# Minibinder design against the UPF0102 protein DHW82_03465

The binder covered a surface of the Spirochaetota UPF0102 protein DHW82_03465 formed by a helix, several strands and neighboring loops, where aromatic and aliphatic side chains lay among charged ones. All structures and outcomes here were computed, so the effects on binding are predictions with no measurement behind them.

Target sequence: MKTQKQILGAKGEGEALSFLIKNGYTILEKNLFLRFTEIDLIAKKDEVICFFEIKTRKNNNFGEGWESVSKRKIYKIQKASEIYTQNKFQDKDVRIGILSILYTGEKTQIEIFWYE

Starting binder, 69 residues: NNFKLLDEEDEEEEKEKFIQMLARLLKRAMKEAGMSPEEKERYIQRYIRKELKGDYSPKEVKRLKRLAL

Computed backbone of the complex, before any changes:
């Protein structure tokens, strides 16, 4: 039986994984540390290798700074993606996106914002 | 050689891609929160001040606001 901490700690990631699988993604990596940065999720859909940064937010009243998106983090993900794909996915396109998870107390809303 | 010029153009292109993505994210977030026009303006100004921390020019900030609002 999982502890309450283990269940709570995985909540956002579990919902992201379920969303991606339901939408036809194959999960390749979770929390991969590469090139001095952590990639939250790597998944494949339609011959595209997608790199996701997960951002969670609670309730509809936006707090402050929780959805911070850093251009520097995006740059680090870009560099990691080049290394990750150079040998085994070299014929595949790459996409980078923010996987946004909103908890409203009644439902969870998930949306991807692509860096393109 | 022209590496410095290319680096500056690449930085401008990457900033524009980032601004475009950020605008879409913020616009959706403000819509889901049901913000009034005044709340959206205050939210964007606070976001720029806290999260962008002066890394973007007034022109880039103005463009972000135009795209998100």
């Amino acid at each position: 039986m999982k502890t309450q901490k283990q269940i709570l700690g995985a909540k956002g990631e579990g919902e992201a994984l379920s969303f991606l699988i339901k939408n036809g993604y194959t999960i390749l990596e979770k929390n991969l540390f590469l090139r001095f940065t952590e990639i939250d999720l790597i998944a494949k859909k339609d011959e595209v290798i997608c790199f996701f940064e997960i951002k969670t937010r609670k309730n509809n009243n936006f707090g402050e700074g929780w959805e911070s998106v850093s251009k520097r983090k995006i740059y680090k993900i870009q560099k990691a993606s080049e290394i990750y794909t150079q040998n085994k996915f070299q014929d595949k396109d790459v996409r980078i996106g923010i996987l946004s998870i909103l908890y409203t107390g009644e439902k969870t809303q998930i949306e991807i914002f692509w860096y393109e | 050689n022209n590496f410095k010029l290319l680096d500056e153009e690449d930085e401008e292109e990457e900033k524009e891609k980032f601004i475009q993505m950020l605008a879409r994210l913020l616009k959706r977030a403000m819509k889901e929160a049901g913000m009034s026009p005044e709340e959206k303006e205050r939210y964007i100004q606070r976001y720029i001040r806290k999260e962008l921390k002066g890394d973007y020019s007034p022109k880039e900030v103005k463009r972000l606001k135009r795209l998100a609002l």

Each variant was compared with its parent, the best design up to that point. Mutations always refer to the binder.

## 1. R24->E and A33->G

This pair in helix 1 was computed to be unfavorable. R24 had rested on target F113 and hydrogen-bonded to the W114 backbone, while A33 had touched target F62. The variant could not be placed reliably. Glutamate cannot replace arginine as a hydrogen-bond donor and glycine weakens helices, so either could have contributed.

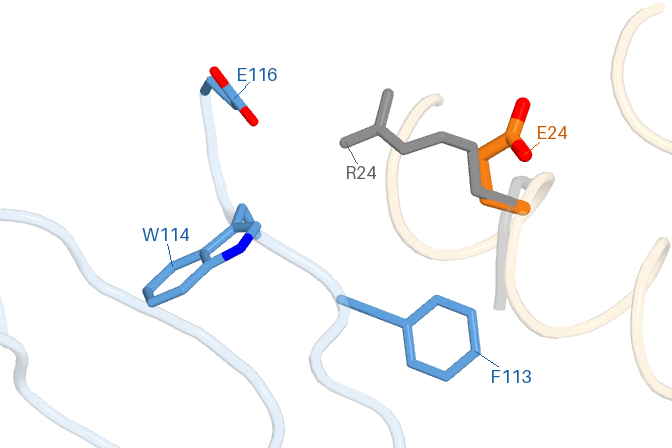
R24->E near target F113, W114 and E116, with the old side chain gray, the new one orange and target residues blue. The close-ups each come from a single predicted structure, whose polar contacts are dashed; the text goes by what most predictions agree on, which may be fewer bonds.

## 2. R28->N

On its own, R28->N was computed to be strongly unfavorable. This helix 1 arginine had formed a salt bridge with target E111 and lain against F113. Short, neutral asparagine probably could do neither job, and no dependable binding mode remained.

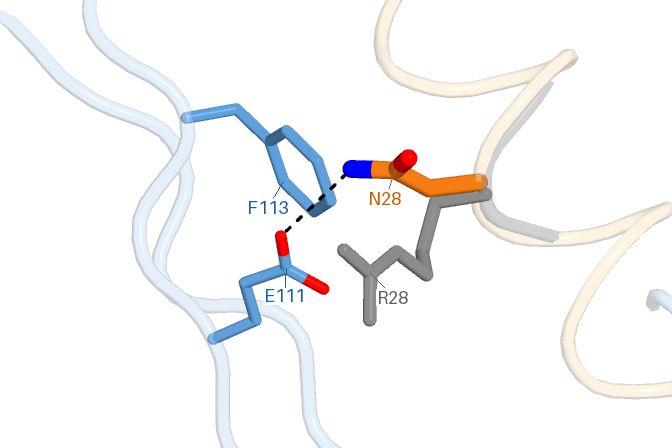
R28->N beside target E111 and F113.

## 3. E32->T and R46->H

Together, these mutations were computed to be unfavorable. T32 in helix 1 kept the glutamate's contact with target L102. In helix 2, H46 lost the arginine's salt bridge to target E64 and found no lasting partner. That loss may have mattered, but neither mutation was tested alone.

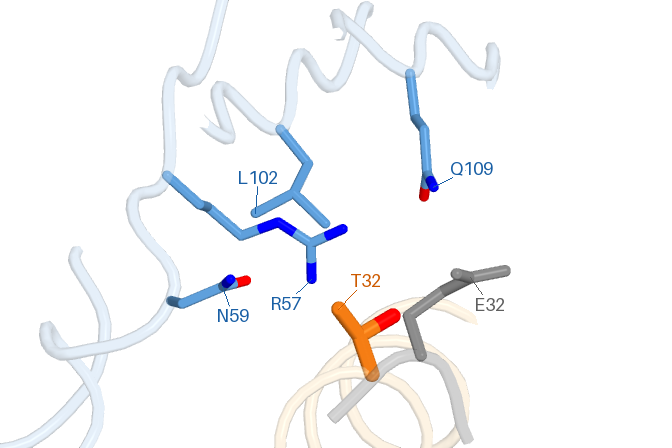
E32->T with target R57, N59, L102 and Q109.

## 4. R24->E and R28->E

Reversing both charges was computed to be highly unfavorable. The arginines had flanked target F113, bonding to the W114 backbone and E111 respectively. The variant's position was uncertain, but two glutamates would be expected to lose those bonds and repel target E111 and E116.

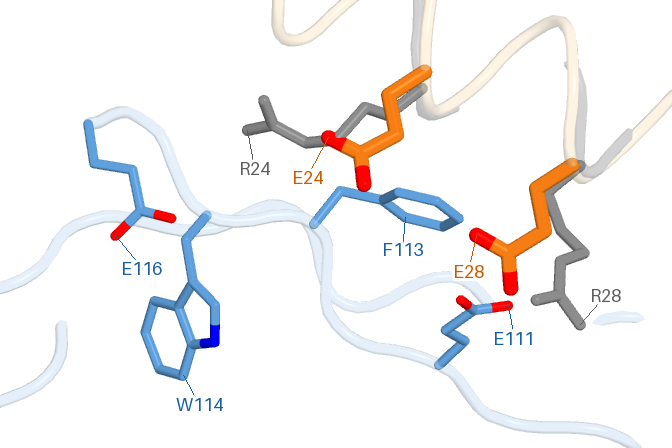
R28->E and R24->E, laid onto the parent's pose, with target E111, F113, W114 and E116.

## 5. E51->H

E51->H was computed to be about neutral. The helix 2 glutamate had touched and hydrogen-bonded to target S68, whereas histidine made no persistent contact. Binder E32 also came near the like charge of target E111. The hydrogen bond appeared dispensable in this parent.

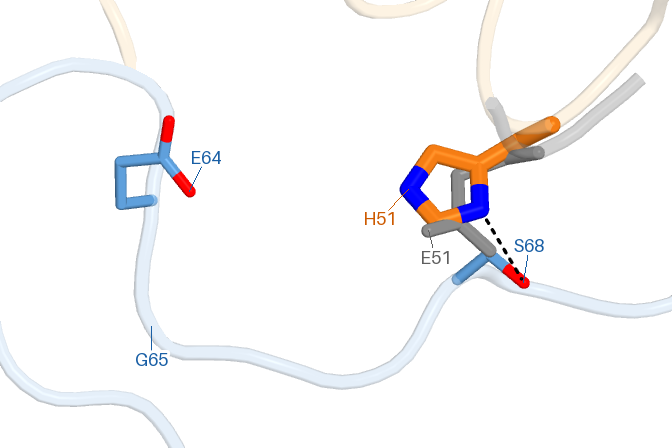
E51->H near target E64, G65 and S68.

## 6. E14->W

Tryptophan at position 14 was computed to be unfavorable. E14, in helix 1, had hydrogen-bonded to target Q78 and Y115. The large indole may have fitted poorly there, although the modelled complex was too uncertain to show this.

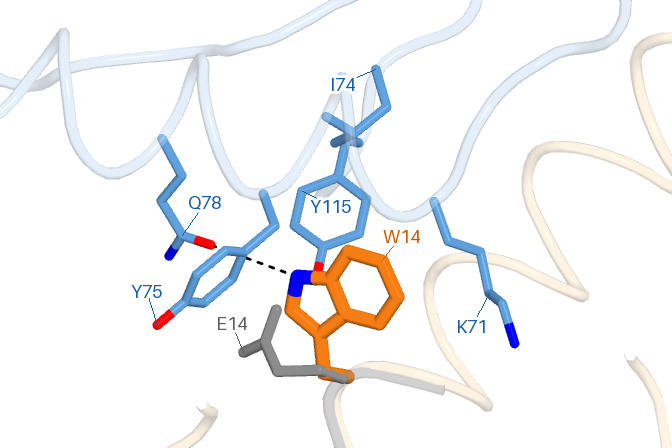
E14->W among target K71, I74, Y75, Q78 and Y115.

## 7. E14->Y and R46->H

The effect of this combination was computed to be very unfavorable. It replaced the residues bonded to target Q78 and Y115 (E14) and to E64 (R46), and no credible pose emerged. R46->H had now appeared in two unfavorable variants, but its share remained unknown.

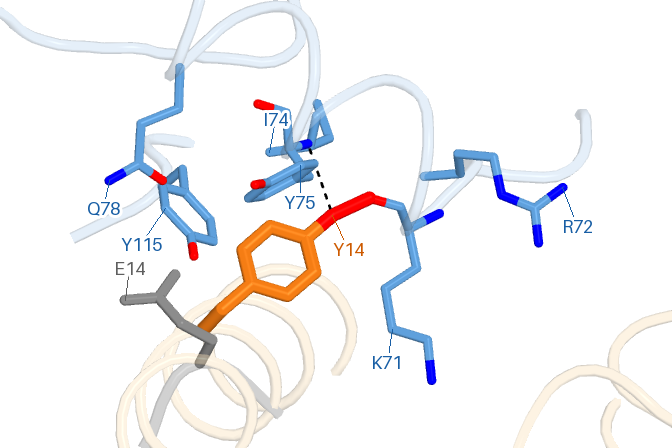
E14->Y with target K71, R72, I74, Y75, Q78 and Y115.

## 8. F18->V, R46->K and E51->Q

These three mutations were computed to be strongly unfavorable. F18, in helix 1, had nestled against target V69, S70, K71, I74 and Y115, a space valine seems too small to fill. The replacements at 46 and 51, which had faced target E64 and S68, were more conservative. With three changes and no reliable placement, F18->V was only the likeliest cause.

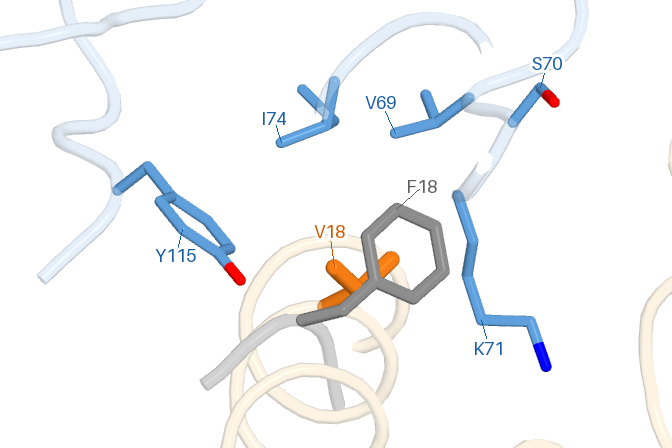
F18->V with target V69, S70, K71, I74 and Y115.

## 9. E14->F and K17->R

This helix 1 pair was computed to be favorable. F14 traded the glutamate's hydrogen bonds for packing against target K71, Y75 and Y115, while R17 kept the lysine's contacts with Y115 and E116. Binder F18 lost Y115, but L22 reached target V69, Y56 met target K71, and D55 made a backbone hydrogen bond with K71.

A plain phenyl ring may suit this patch better than the larger tryptophan or hydroxyl-bearing tyrosine, though K17->R could also have supplied the gain. Both mutations were carried forward.

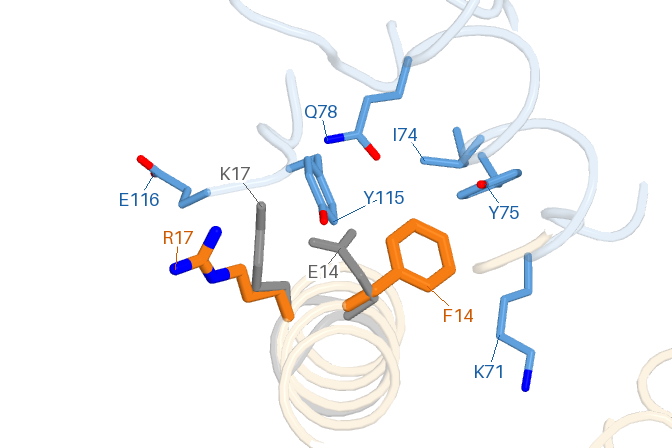
E14->F and K17->R with target K71, I74, Y75, Q78, Y115 and E116.

## 10. E51->L

Leucine at 51 was computed to be highly unfavorable. It lost the glutamate's contact with target S68, and the interface shifted. Binder L22, L25 and E32 left target V69, I98 and L102 respectively, while E32 and A33 met target F62 and Y43 met G63. Histidine had lost S68 without penalty in the earlier parent, so that contact alone did not explain the result. The position may need a polar side chain.

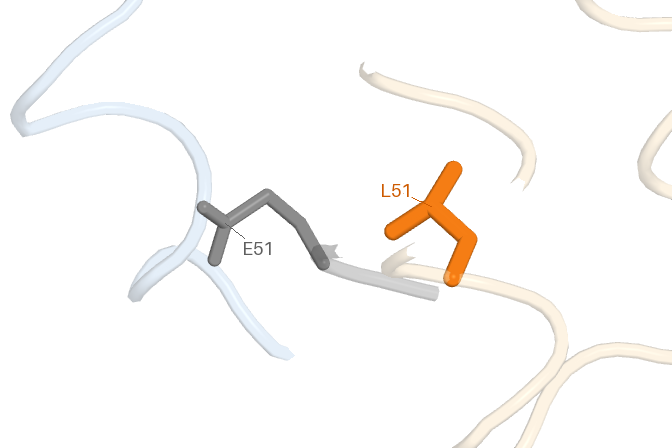
E51->L, with the old binder laid onto the new pose and no target residue close enough to draw.

## 11. F18->L and R24->I

The two aliphatic replacements were computed to be very unfavorable, and the binder had no well-defined position. F18 had packed against target V69, S70, K71 and I74, and R24 had touched F113 and bonded to the W114 backbone. Leucine lacks the broad ring and isoleucine the donor group, so both were plausible causes.

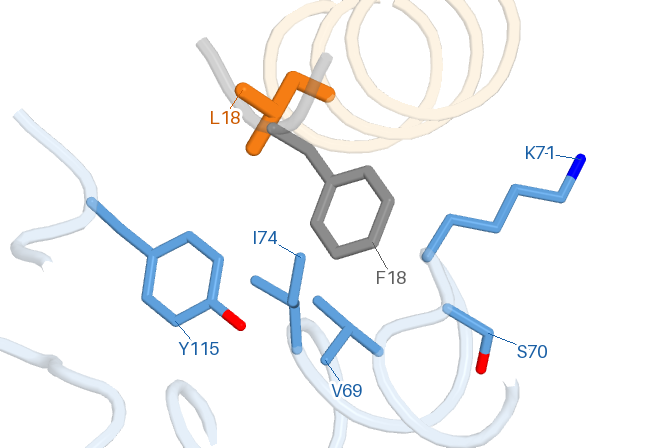
F18->L with target V69, S70, K71, I74 and Y115.

## 12. E32->D

Shortening this side chain by one carbon was computed to be favorable. D32 kept the contact with target L102 and added a salt bridge to R57, although binder L22 lost target V69. The shorter reach probably placed the carboxylate better for the arginine. D32 joined the parent.

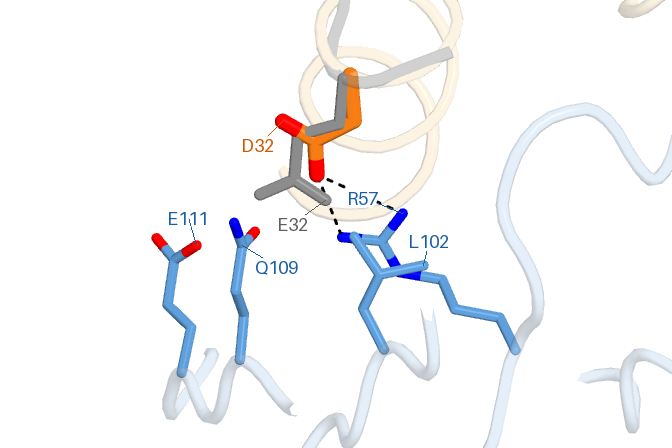
E32->D with target R57, L102, Q109 and E111.

## 13. A29->L, D32->L and R66->E

Overall, this set was computed to be roughly neutral. In helix 1, A29 had touched target R57, whereas L29 only grazed F62. L32 gave up the R57 salt bridge but packed against target L102 and Q109. Binder position 66, in helix 3, had no regular contact before or after. Binder A33 gained target F62, and R24 lost F113. New packing may have offset the lost bridge.

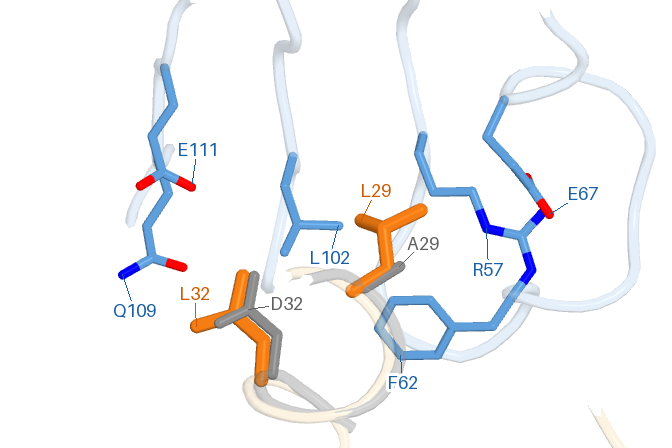
D32->L and A29->L with target R57, F62, E67, L102, Q109 and E111.

## 14. R24->L, Y43->K and R46->L

This variant was computed to be strongly unfavorable. L24 stayed on target F113 but lost the hydrogen bond to W114. In helix 2, K43 touched target F62 as tyrosine had, and L46 lost the arginine's faint contact with F62 and G63.

Binder L6, A29 and M30 gained target Y75, W66 and F62 respectively, but E51 left target S68, and D55 and E60 lost their bonds to target K71. Every variant replacing R24 had fared worse, suggesting that its hydrogen bond mattered, though it was never mutated alone.

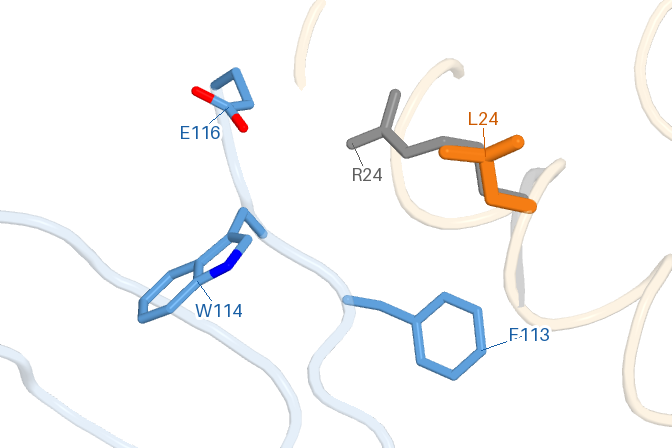
R24->L with target F113, W114 and E116.

## 15. L25->I, A29->I and Y43->F

These hydrophobic mutations were computed to be favorable. I25, in helix 1, kept leucine's contacts with target W66, I98 and F113, and F43 stayed on target F62. I29 retained alanine's contact with target R57 and added F62 and W66, while binder D32 lost target L102. Fuller packing against the two aromatic rings was a plausible source of the gain, but I29 was not tested separately. All three were kept.

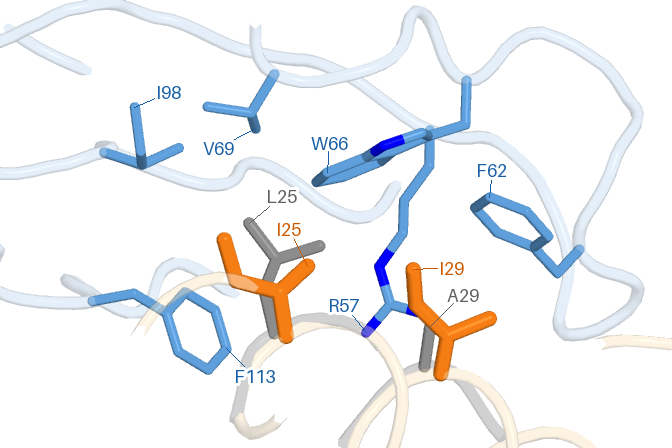
L25->I and A29->I with target R57, F62, W66, V69, I98 and F113.

## 16. K4->D

K4->D was computed to make little difference, and was not kept. Neither residue at this loop position held a contact with the target. Binder D32 and A33 gained backbone hydrogen bonds with target N59, and A33 touched N61, while I29 and F43 lost target F62. The mutation had no direct link to these shifts.

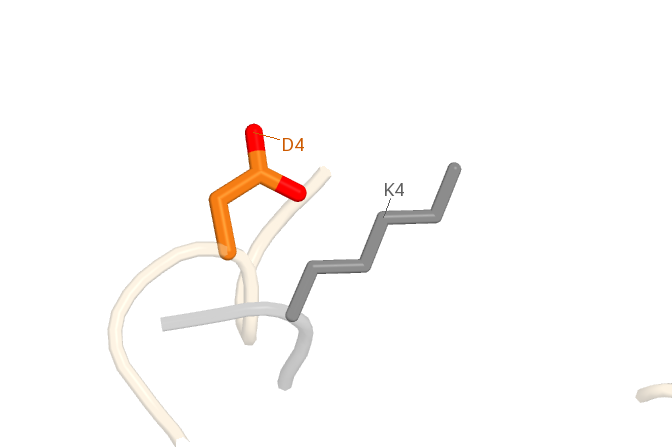
K4->D, with no target residue close enough to draw.

## The final design

Variant 15 was the best overall, carrying E14->F, K17->R, L25->I, A29->I, E32->D and Y43->F. It was computed to be far more favorable than the start, with a confidently modelled interface.

Final binder: NNFKLLDEEDEEEFKERFIQMLARILKRIMKDAGMSPEEKERFIQRYIRKELKGDYSPKEVKRLKRLAL

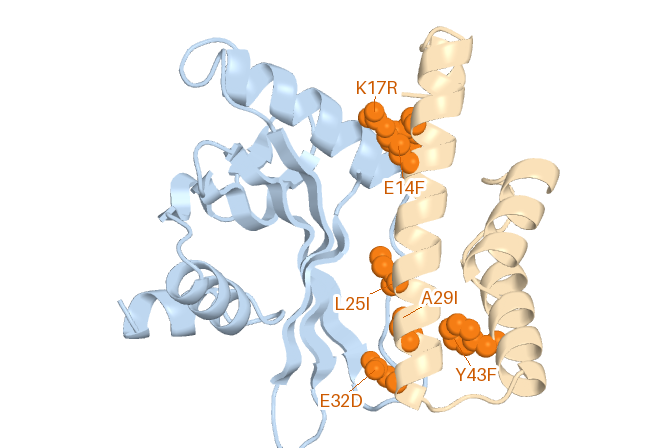
The final complex, with the target pale blue, the binder pale orange and side chains that differ from the start as orange spheres.

## What the target wants from a binder

The predictions favored a hydrophobic stripe along binder helix 1. Phenylalanines at 14 and 18 covered the target around K71 and I74, M21 lay against target I74, I98 and F113 through Y115, and isoleucines at 25 and 29 met target W66. Binder F43 added cover for target F62.

Beside that stripe, the predictions favored arginine at 17 near target E116, at 24 for the W114 backbone and at 28 for E111. Aspartate at 32 paired with target R57, although leucine was tolerated there alongside other changes. Position 51, by target S68, accepted glutamate or histidine.

The changes to avoid, by these predictions, were asparagine at 28, tryptophan at 14 and leucine at 51, each tested alone. Smaller side chains at 18, replacements for R24 or R46, glutamate at 28 and tyrosine at 14 were disfavored too, but were only tried in combinations.